# Designing a minibinder against 3-hydroxybutyryl-CoA dehydratase

A phenylalanine at the end of a target strand marks this site, where it meets both a side chain and the backbone of the binder. The target is 3-hydroxybutyryl-CoA dehydratase from Oceanospirillales, possibly a single domain of it, and the binder has 73 residues.

Target sequence: MTLQSSNPEPNQTLRNTPYDQLKIGDKATYQRTLTERDLVLFATVSGDYNPVHLDESFAAGTQFGERIAHGMWTGSLISAALAMVMPGPGGIYGGQELKFLRPVKLGDTLTVELEVLEKNERRKKALIRTDVINQHGKAVVKGTAEVMPATEDVCVERAHLPHVSIEGM

Starting binder: DKDYEIEISLSKNKDGTMTLLIIVRFKKDDFPLKQQVKNRLLLILFPRLGDRIERLKWYFDGNTLYITVIFKQ

Folding the sequences together gives this model.
Amino acid sequence: MTLQSSNPEPNQTLRNTPYDQLKIGDKATYQRTLTERDLVLFATVSGDYNPVHLDESFAAGTQFGERIAHGMWTGSLISAALAMVMPGPGGIYGGQELKFLRPVKLGDTLTVELEVLEKNERRKKALIRTDVINQHGKAVVKGTAEVMPATEDVCVERAHLPHVSIEGM
Amino acid sequence: DKDYEIEISLSKNKDGTMTLLIIVRFKKDDFPLKQQVKNRLLLILFPRLGDRIERLKWYFDGNTLYITVIFKQ
């Protein structure tokens, strides 16, 4: 089974793959493009105001040459993919291993690639490959997640969020 | 009257890289609290370590959260 998703629409129904329906080799993807708004909002919520993420002039003087994402912004896409696409809502995010390989630059489009590697029947756990690939086919993050998918079907409407605006943008 | 205790250690690996180990021992099986503490550590602390992180691993084993960070040389 292969599932694909990007940022879900308001009022979109979210559905899971329960543990018993999840199969080794099942695949899913989740895609997101890094915007300037993402940089600002992630800095605000994380408290990480490092100018390499926010100040174009400062970033130009670094080895990166331009603004880059916070590493954990990329990590947050993995969390989103697991919770929204496969296995979807209702599970427990029990562990994660990440290796950071390449910086993510403003405007990069990232694809989270999920693949079920193993299942543990006694503990109802799954080990999922969670690689993040940029638009040039290069891995920016490689990793694995341990999840406990819900045992029952879950079907919920996406939460409604307030409008968020940023002054001067 | 703490709900959890944090232990932090820093060690040098054979290849010269450094490992930061954070262990959080929760007193109760309080799933919302365990998730909140994990998310706060990952969201707030580790972005400030930023581009120095090569590898990050976290997992729960019962009421204990383990976080391991390996830094770039």
């Amino acid at each position: 089974m292969t599932l694909q998703s990007s940022n879900p629409e308001p009022n979109q129904t979210l559905r899971n793959t329960p543990y018993d329906q999840l199969k080794i080799g099942d695949k899913a993807t989740y895609q997101r493009t890094l915007t300037e708004r993402d940089l600002v909002l992630f800095a605000t919520v994380s408290g990480d105001y490092n100018p390499v993420h926010l100040d174009e002039s400062f970033a130009a003087g670094t080895q990166f040459g331009e603004r880059i994402a916070h590493g954990m912004w990329t990590g947050s896409l993995i969390s989103a993919a697991l919770a929204m696409v496969m296995p979807g809502p209702g599970g427990i995010y029990g562990g994660q291993e990440l290796k950071f390989l390449r910086p993510v630059k403003l405007g990069d489009t990232l694809t989270v690639e999920l693949e079920v590697l193993e299942k543990n029947e006694r503990r109802k756990k799954a080990l999922i490959r969670t690689d993040v690939i940029n638009q040039h086919g290069k891995a920016v993050v490689k990793g694995t997640a341990e999840v406990m998918p819900a045992t029952e079907d879950v079907c919920v409407e996406r939460a409604h969020l307030p409008h968020v605006s940023i002054e001067g943008m | 009257d703490k709900d959890y205790e944090i232990e932090i250690s820093l060690s040098k690996n054979k290849d010269g890289t450094m490992t930061l180990l954070i262990i959080v021992r929760f007193k109760k099986d309080d799933f919302p609290l365990k998730q909140q503490v994990k998310n706060r550590l990952l969201l707030i602390l580790f972005p400030r370590l930023g581009d120095r992180i090569e590898r990050l691993k976290w997992y729960f084993d019962g009421n204990t959260l383990y976080i391991t960070v390996i830094f770039k040389q």

All structures and binding outcomes here come from computation, and none has been measured.

That phenylalanine is the target's Phe100. The binder's third strand pairs with the target strand running from Gly94 to Phe100, while its helix rests against the target's Phe42, Ser46, Asp48, Met72 and Ile92. Every mutation is in the binder, and each candidate is compared with the parent, meaning the best design so far.

## 1. Leu56Gln + Lys57Leu

Q: Does Leu56Gln + Lys57Leu give better predicted affinity than the parent has?

A: No, far poorer predicted affinity. In the parent's pairing strand, Leu56 lies against the target's Leu98 and hydrogen bonds to its backbone, while Lys57 meets the target's Glu97. The candidate cannot be placed reliably on the target. Losing a nonpolar contact, a favourable charge pairing or both could be responsible.

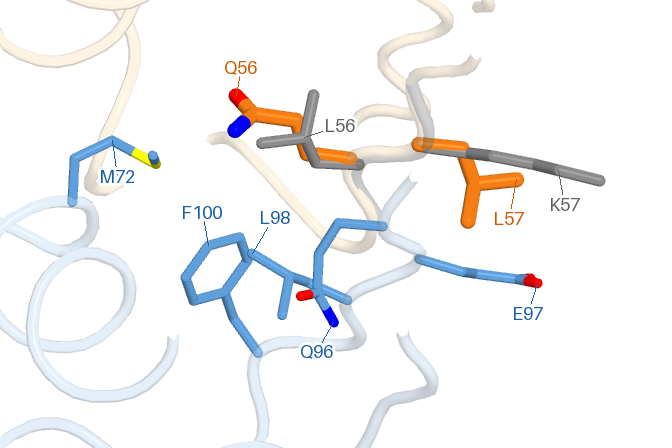
Leu56Gln + Lys57Leu laid onto the parent's pose near target Glu97, Leu98 and Phe100, with old side chains gray, new ones orange and target residues blue. Each close-up shows one of several predicted models, with close polar atoms joined by dashes; the discussion ignores those that don't recur across predictions.

## 2. Arg48Gly

Q: Would ordering Arg48Gly be expected to give me a better binder?

A: No, an equivalent binder is predicted, so the parent stays. Arg48, in the helix, has no lasting contact with the target, and glycine only grazes the target's Asn50. The long charged side chain appears dispensable.

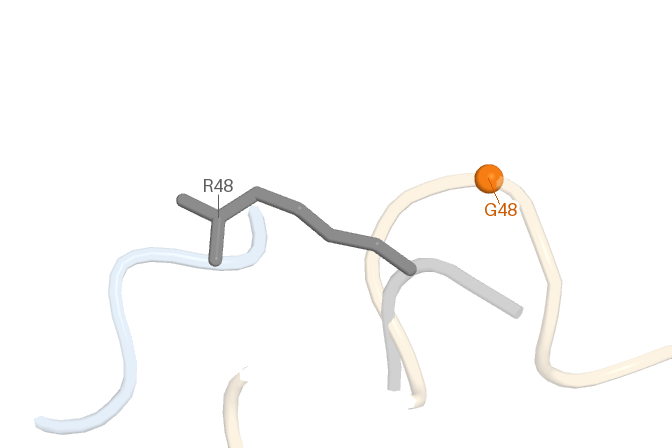
Arg48Gly, with the parent laid onto the new pose and no target residue near enough to draw.

## 3. Glu54Val + Trp58Thr

Q: What's the verdict on Glu54Val + Trp58Thr?

A: Unfavourable, with far weaker predicted binding and no dependable pose. The parent's Glu54 bonds to the target's Phe100 through backbone atoms, which valine also has. Trp58 covers the target's Tyr93, Gly94, Gly95 and Gln96 and bonds to the Gln96 backbone. Glycines leave room for a broad ring that threonine cannot replace, so losing tryptophan is the likelier cause, though neither mutation is tested alone.

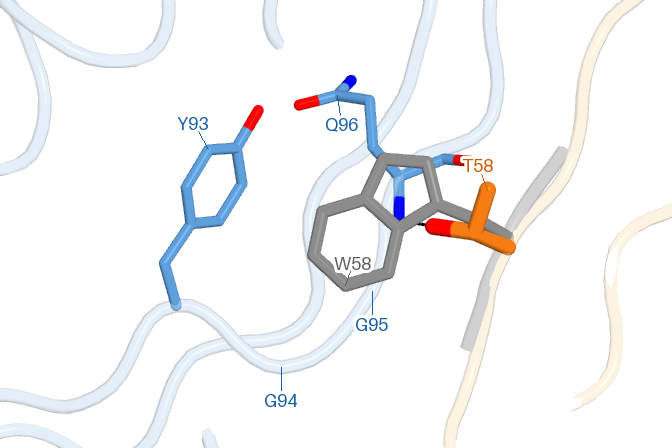
Trp58Thr beside target Tyr93, Gly94, Gly95 and Gln96.

## 4. Arg55Tyr

Q: Does Arg55Tyr give better modelled affinity than the parent has?

A: Yes, better modelled affinity, and this candidate becomes the parent. Arg55, in the pairing strand, holds its positive charge close to the target's positive Lys99. Tyrosine lies against both Lys99 and Glu97 and hydrogen bonds to Glu97. The gain plausibly comes from relieving repulsion while adding a polar contact.

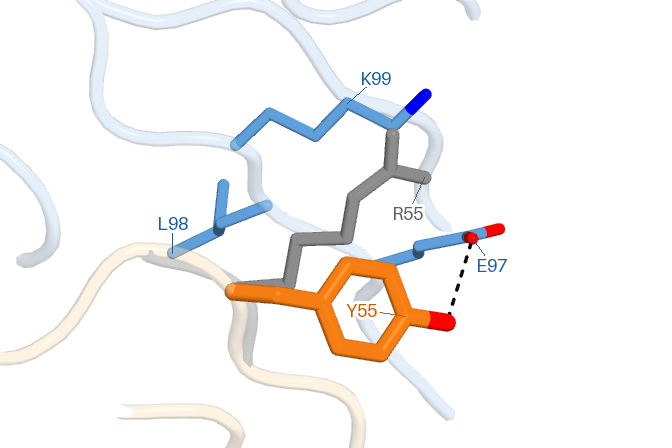
Arg55Tyr beside target Glu97, Leu98 and Lys99.

## 5. Asn39Asp

Q: Would ordering Asn39Asp be expected to give me a better binder?

A: No, the prediction is an equivalent binder, and the parent stays. Neither residue at this helix position keeps in contact with the target, so the new negative charge apparently has little to act on.

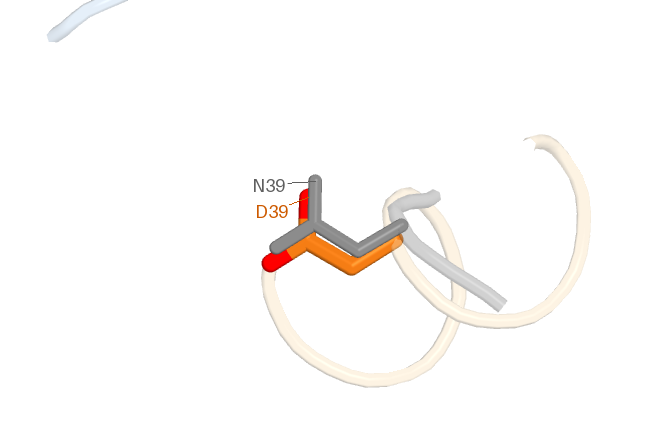
Asn39Asp, with no target residue near enough to draw.

## 6. Phe31Asn

Q: What's the verdict on Phe31Asn?

A: Neutral. Predicted binding is about unchanged, and the mutation is not kept. Phe31, in the helix, leans on the target's Ile92, which asparagine only brushes. Meanwhile the binder's Gln35 gains a hydrogen bond to the backbone of the target's Tyr93. That bond may offset the loss, or the ring may contribute little.

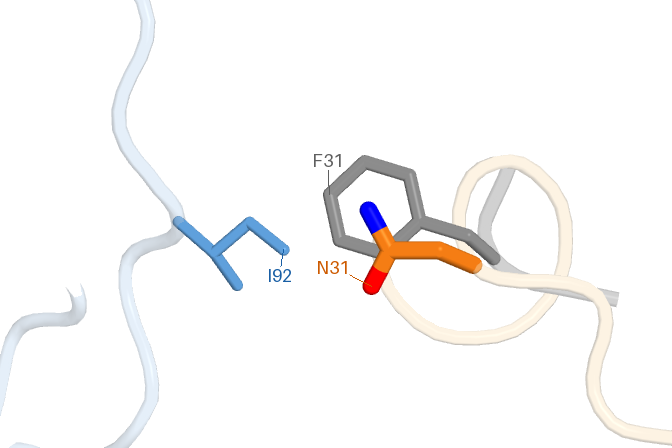
Phe31Asn beside target Ile92.

## 7. Lys57Glu

Q: Does Lys57Glu give better computed affinity than the parent has?

A: No, far poorer computed affinity, and the binder's placement becomes uncertain. Lys57 lies against the target's Glu97, so the mutation puts a negative charge beside another, and repulsion is a reasonable inference. Candidate 1 also removes this lysine, which fits a preference for positive charge here.

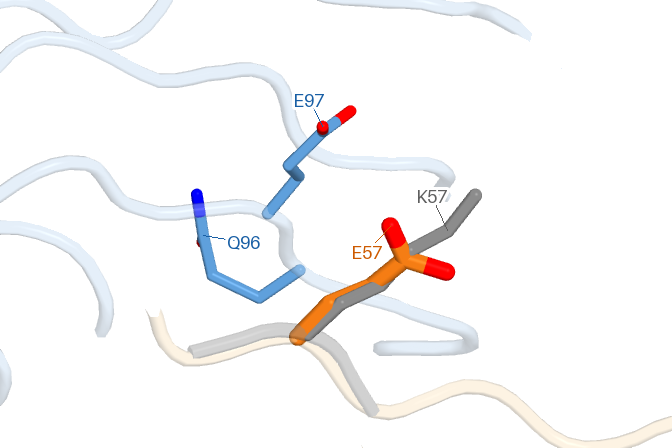
Lys57Glu laid onto the parent's pose beside target Gln96 and Glu97.

## 8. Pro47Ala + Tyr59Trp

Q: Would ordering Pro47Ala + Tyr59Trp be expected to give me a better binder?

A: Yes, a better binder is predicted, and both mutations pass into the new parent. In the helix, alanine meets the target's Asp48 as proline does. In the strand, tryptophan skims the target's Gly94 and Gly95 as tyrosine does. The contacts therefore don't explain the gain. Alanine generally suits a helix better than proline, but neither mutation can be credited alone.

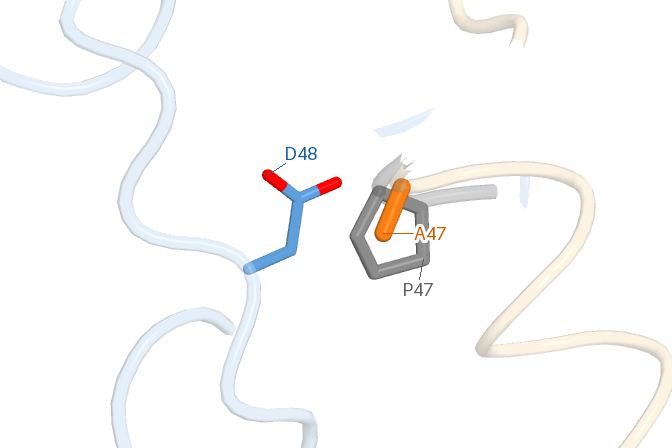
Pro47Ala beside target Asp48.

## 9. Phe46Ile + Asp51Asn

Q: What's the verdict on Phe46Ile + Asp51Asn?

A: Unfavourable, with weaker predicted binding. From the parent's helix, Phe46 reaches the target's Gly71, Met72 and Phe100. Isoleucine keeps Met72 and picks up the target's Phe42, but loses Gly71 and Phe100. In the binder's loop, Asp51 rests on the target's Phe64, whereas asparagine only brushes the target's Val52 and Ile68. Either loss could matter.

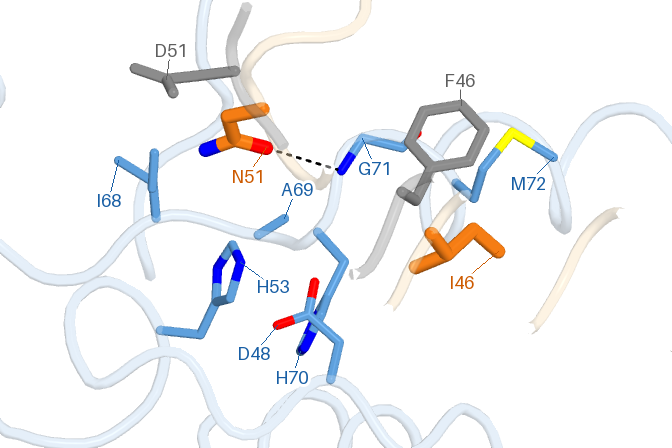
Phe46Ile + Asp51Asn near target Ile68, Gly71 and Met72.

## 10. Ile8Val + Asp51Thr

Q: Does Ile8Val + Asp51Thr give better predicted affinity than the parent has?

A: No, about equal predicted affinity, so neither is kept. Position 8, in the first strand, stays clear of the target. Thr51 preserves the contact with the target's Phe64, suggesting that this loop position does not need a negative charge.

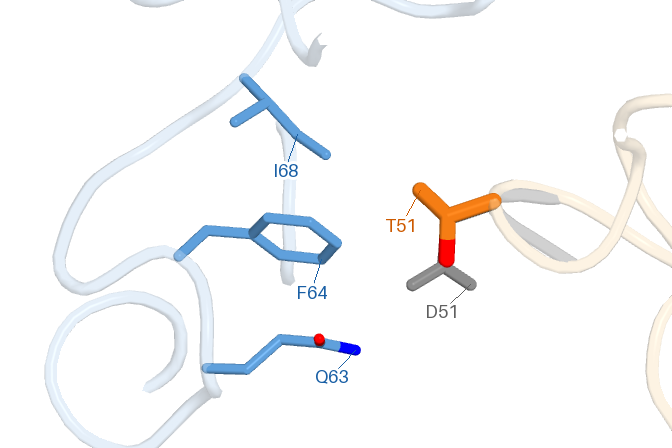
Asp51Thr beside target Gln63, Phe64 and Ile68.

## 11. Phe46Trp + Ala47Val

Q: Would ordering Phe46Trp + Ala47Val be expected to give me a better binder?

A: No, a worse binder is predicted. Trp46 retains the target's Gly71, Met72 and Phe100, adds His70 and hydrogen bonds to the target's Asp48. However, Val47 gives up alanine's contact with Asp48 and only grazes the target's Ser46 and Gly47, while the binder's Asp51 leaves the target's Phe64. The bulkier pair may shift the helix and loop, costing more than the new contacts return.

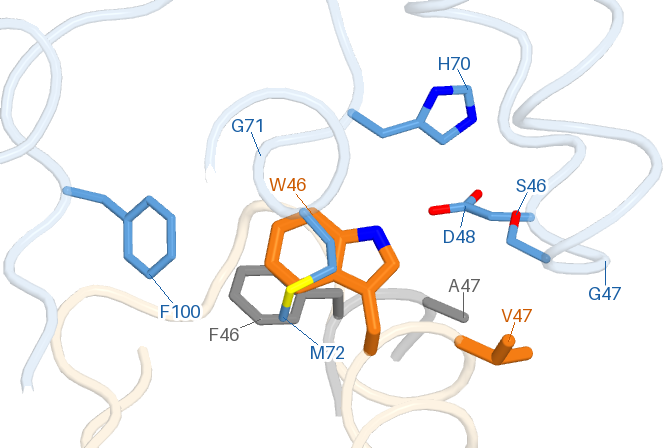
Phe46Trp + Ala47Val near target Asp48, His70, Gly71, Met72 and Phe100.

## 12. Phe71Tyr

Q: What's the verdict on Phe71Tyr?

A: Neutral. Modelled binding is about the same, and the parent stays. Neither ring engages the target from this position in the binder's fourth strand, so the added hydroxyl finds no partner there.

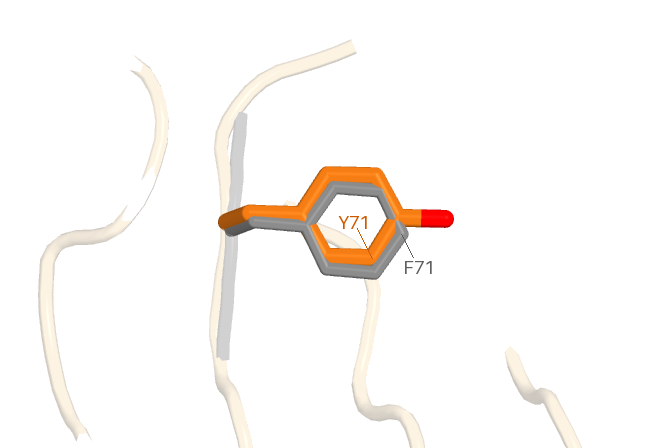
Phe71Tyr, with no target residue near enough to draw.

## 13. Asp51Thr + Lys72Arg

Q: Does Asp51Thr + Lys72Arg give better computed affinity than the parent has?

A: No, about equal computed affinity, and the parent stays. Threonine again takes over aspartate's contact with the target's Phe64. Position 72, near the binder's end, keeps its positive charge and remains outside the interface.

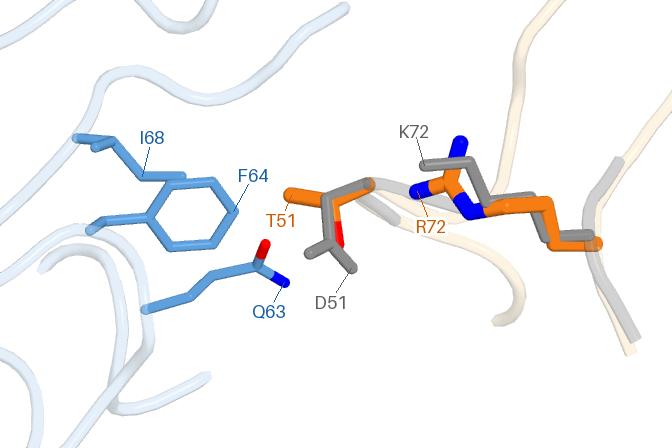
Asp51Thr + Lys72Arg, with target Gln63, Phe64 and Ile68.

## 14. Leu21Lys

Q: Would ordering Leu21Lys be expected to give me a better binder?

A: No, an equivalent binder is predicted, so the mutation is dropped. Swapping a nonpolar side chain for a charged one is a sharp change, but neither holds a target contact from this second-strand position.

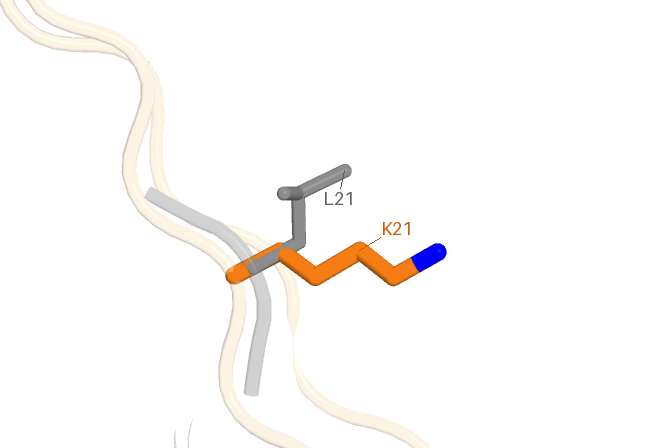
Leu21Lys, with no target residue near enough to draw.

## 15. Phe46Asp + Leu56Arg

Q: What's the verdict on Phe46Asp + Leu56Arg?

A: Unfavourable, with far weaker predicted binding and no trustworthy pose. Aspartate replaces the ring that meets the target's Gly71, Met72 and Phe100, and arginine enters where the binder's backbone bonds to the target's Leu98. Both bring charge to largely nonpolar surroundings, where shedding water is probably costly, but their effects cannot be separated.

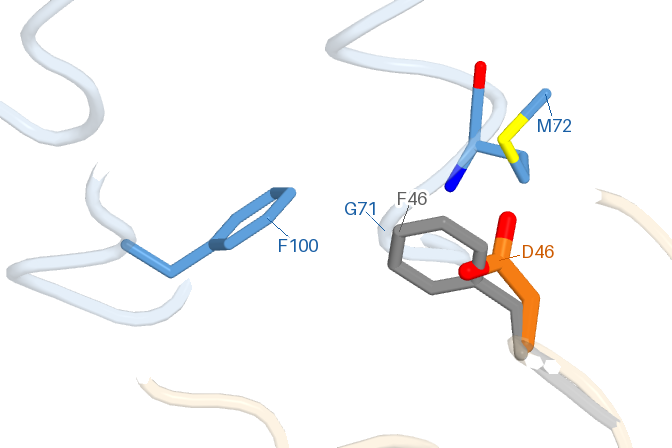
Phe46Asp laid onto the parent's pose beside target Gly71, Met72 and Phe100.

## 16. Leu42Ile + Phe46Glu

Q: Does Leu42Ile + Phe46Glu give better modelled affinity than the parent has?

A: No, far poorer modelled affinity, with no convincing placement on the target. The parent's Leu42 and Phe46 sit a helical turn apart, both against the target's Met72. Isoleucine stays nonpolar, so glutamate in place of the ring is the stronger suspect, although the altered branching at position 42 may contribute.

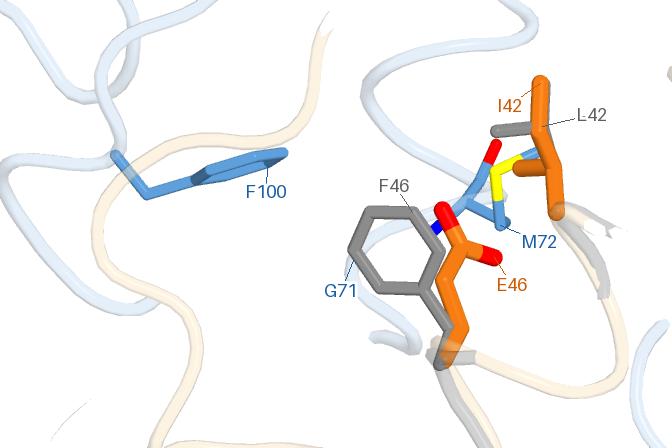
Leu42Ile + Phe46Glu laid onto the parent's pose beside target Gly71, Met72 and Phe100.

## 17. Asp51Glu + Leu56Val

Q: Would ordering Asp51Glu + Leu56Val be expected to give me a better binder?

A: No, the prediction is an equivalent binder, and the parent stays. Glu51 keeps the target's Phe64 and also reaches Ile68. Val56 preserves the backbone bond to the target's Leu98 and touches Phe100, while the binder's Trp59 settles against the target's Gly95, Gln96 and Leu127. These extra contacts bring no clear gain. The tolerance of valine, beside the poor candidates carrying glutamine or arginine, suggests that position 56 prefers a nonpolar side chain.

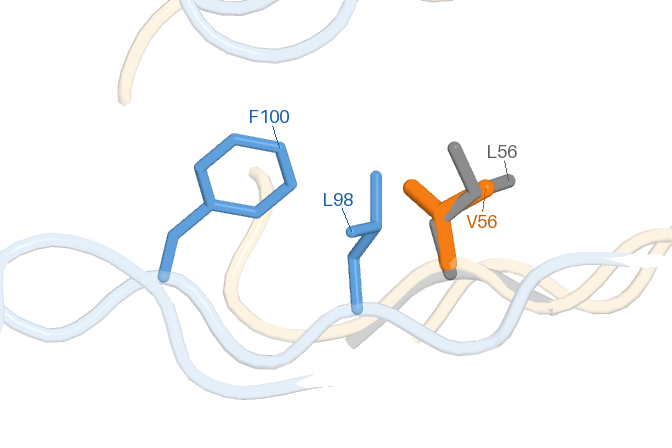
Leu56Val beside target Leu98 and Phe100.

## The resulting design

The best design is candidate 8, carrying Pro47Ala + Arg55Tyr + Tyr59Trp. Its interface is modelled with confidence, and it is predicted to bind far better than the starting binder.

Final binder: DKDYEIEISLSKNKDGTMTLLIIVRFKKDDFPLKQQVKNRLLLILFARLGDRIEYLKWWFDGNTLYITVIFKQ

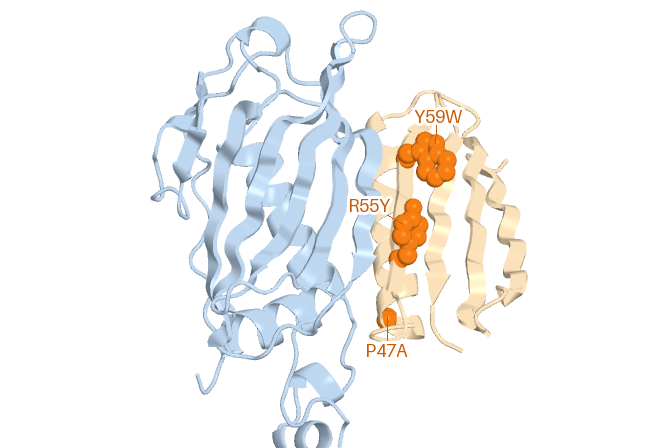
The final complex, with the target pale blue, the binder pale orange and side chains that differ from the start as orange spheres.

## What this target wants

The predictions favour a binder strand whose positions 54, 56, 58 and 60 pair with the backbone of the target's Phe100, Leu98, Gln96 and Gly94. Along it, they favour tyrosine at 55 by the target's Glu97 and Lys99, and lysine at 57 by Glu97. Leucine or valine at 56 and tryptophan at 58 also appear to suit, though these positions change only in paired mutations.

In the helix, the predictions favour keeping Leu42, Leu43 and Phe46 around the target's Met72, with Phe46 and the loop's Ile53 meeting the target's Phe100. Every candidate replacing Phe46 fares worse, but each carries a second mutation. Ala47 and Trp59 are favoured as a pair. Position 51 accepts aspartate, threonine or glutamate, all of which keep contact with the target's Phe64.

The predictions argue against arginine at 55, glutamate at 57 and, less directly, charge at 46, polar side chains at 56, a small residue at 58 and added bulk at 46 and 47 together. The mutations tried away from the interface make little difference.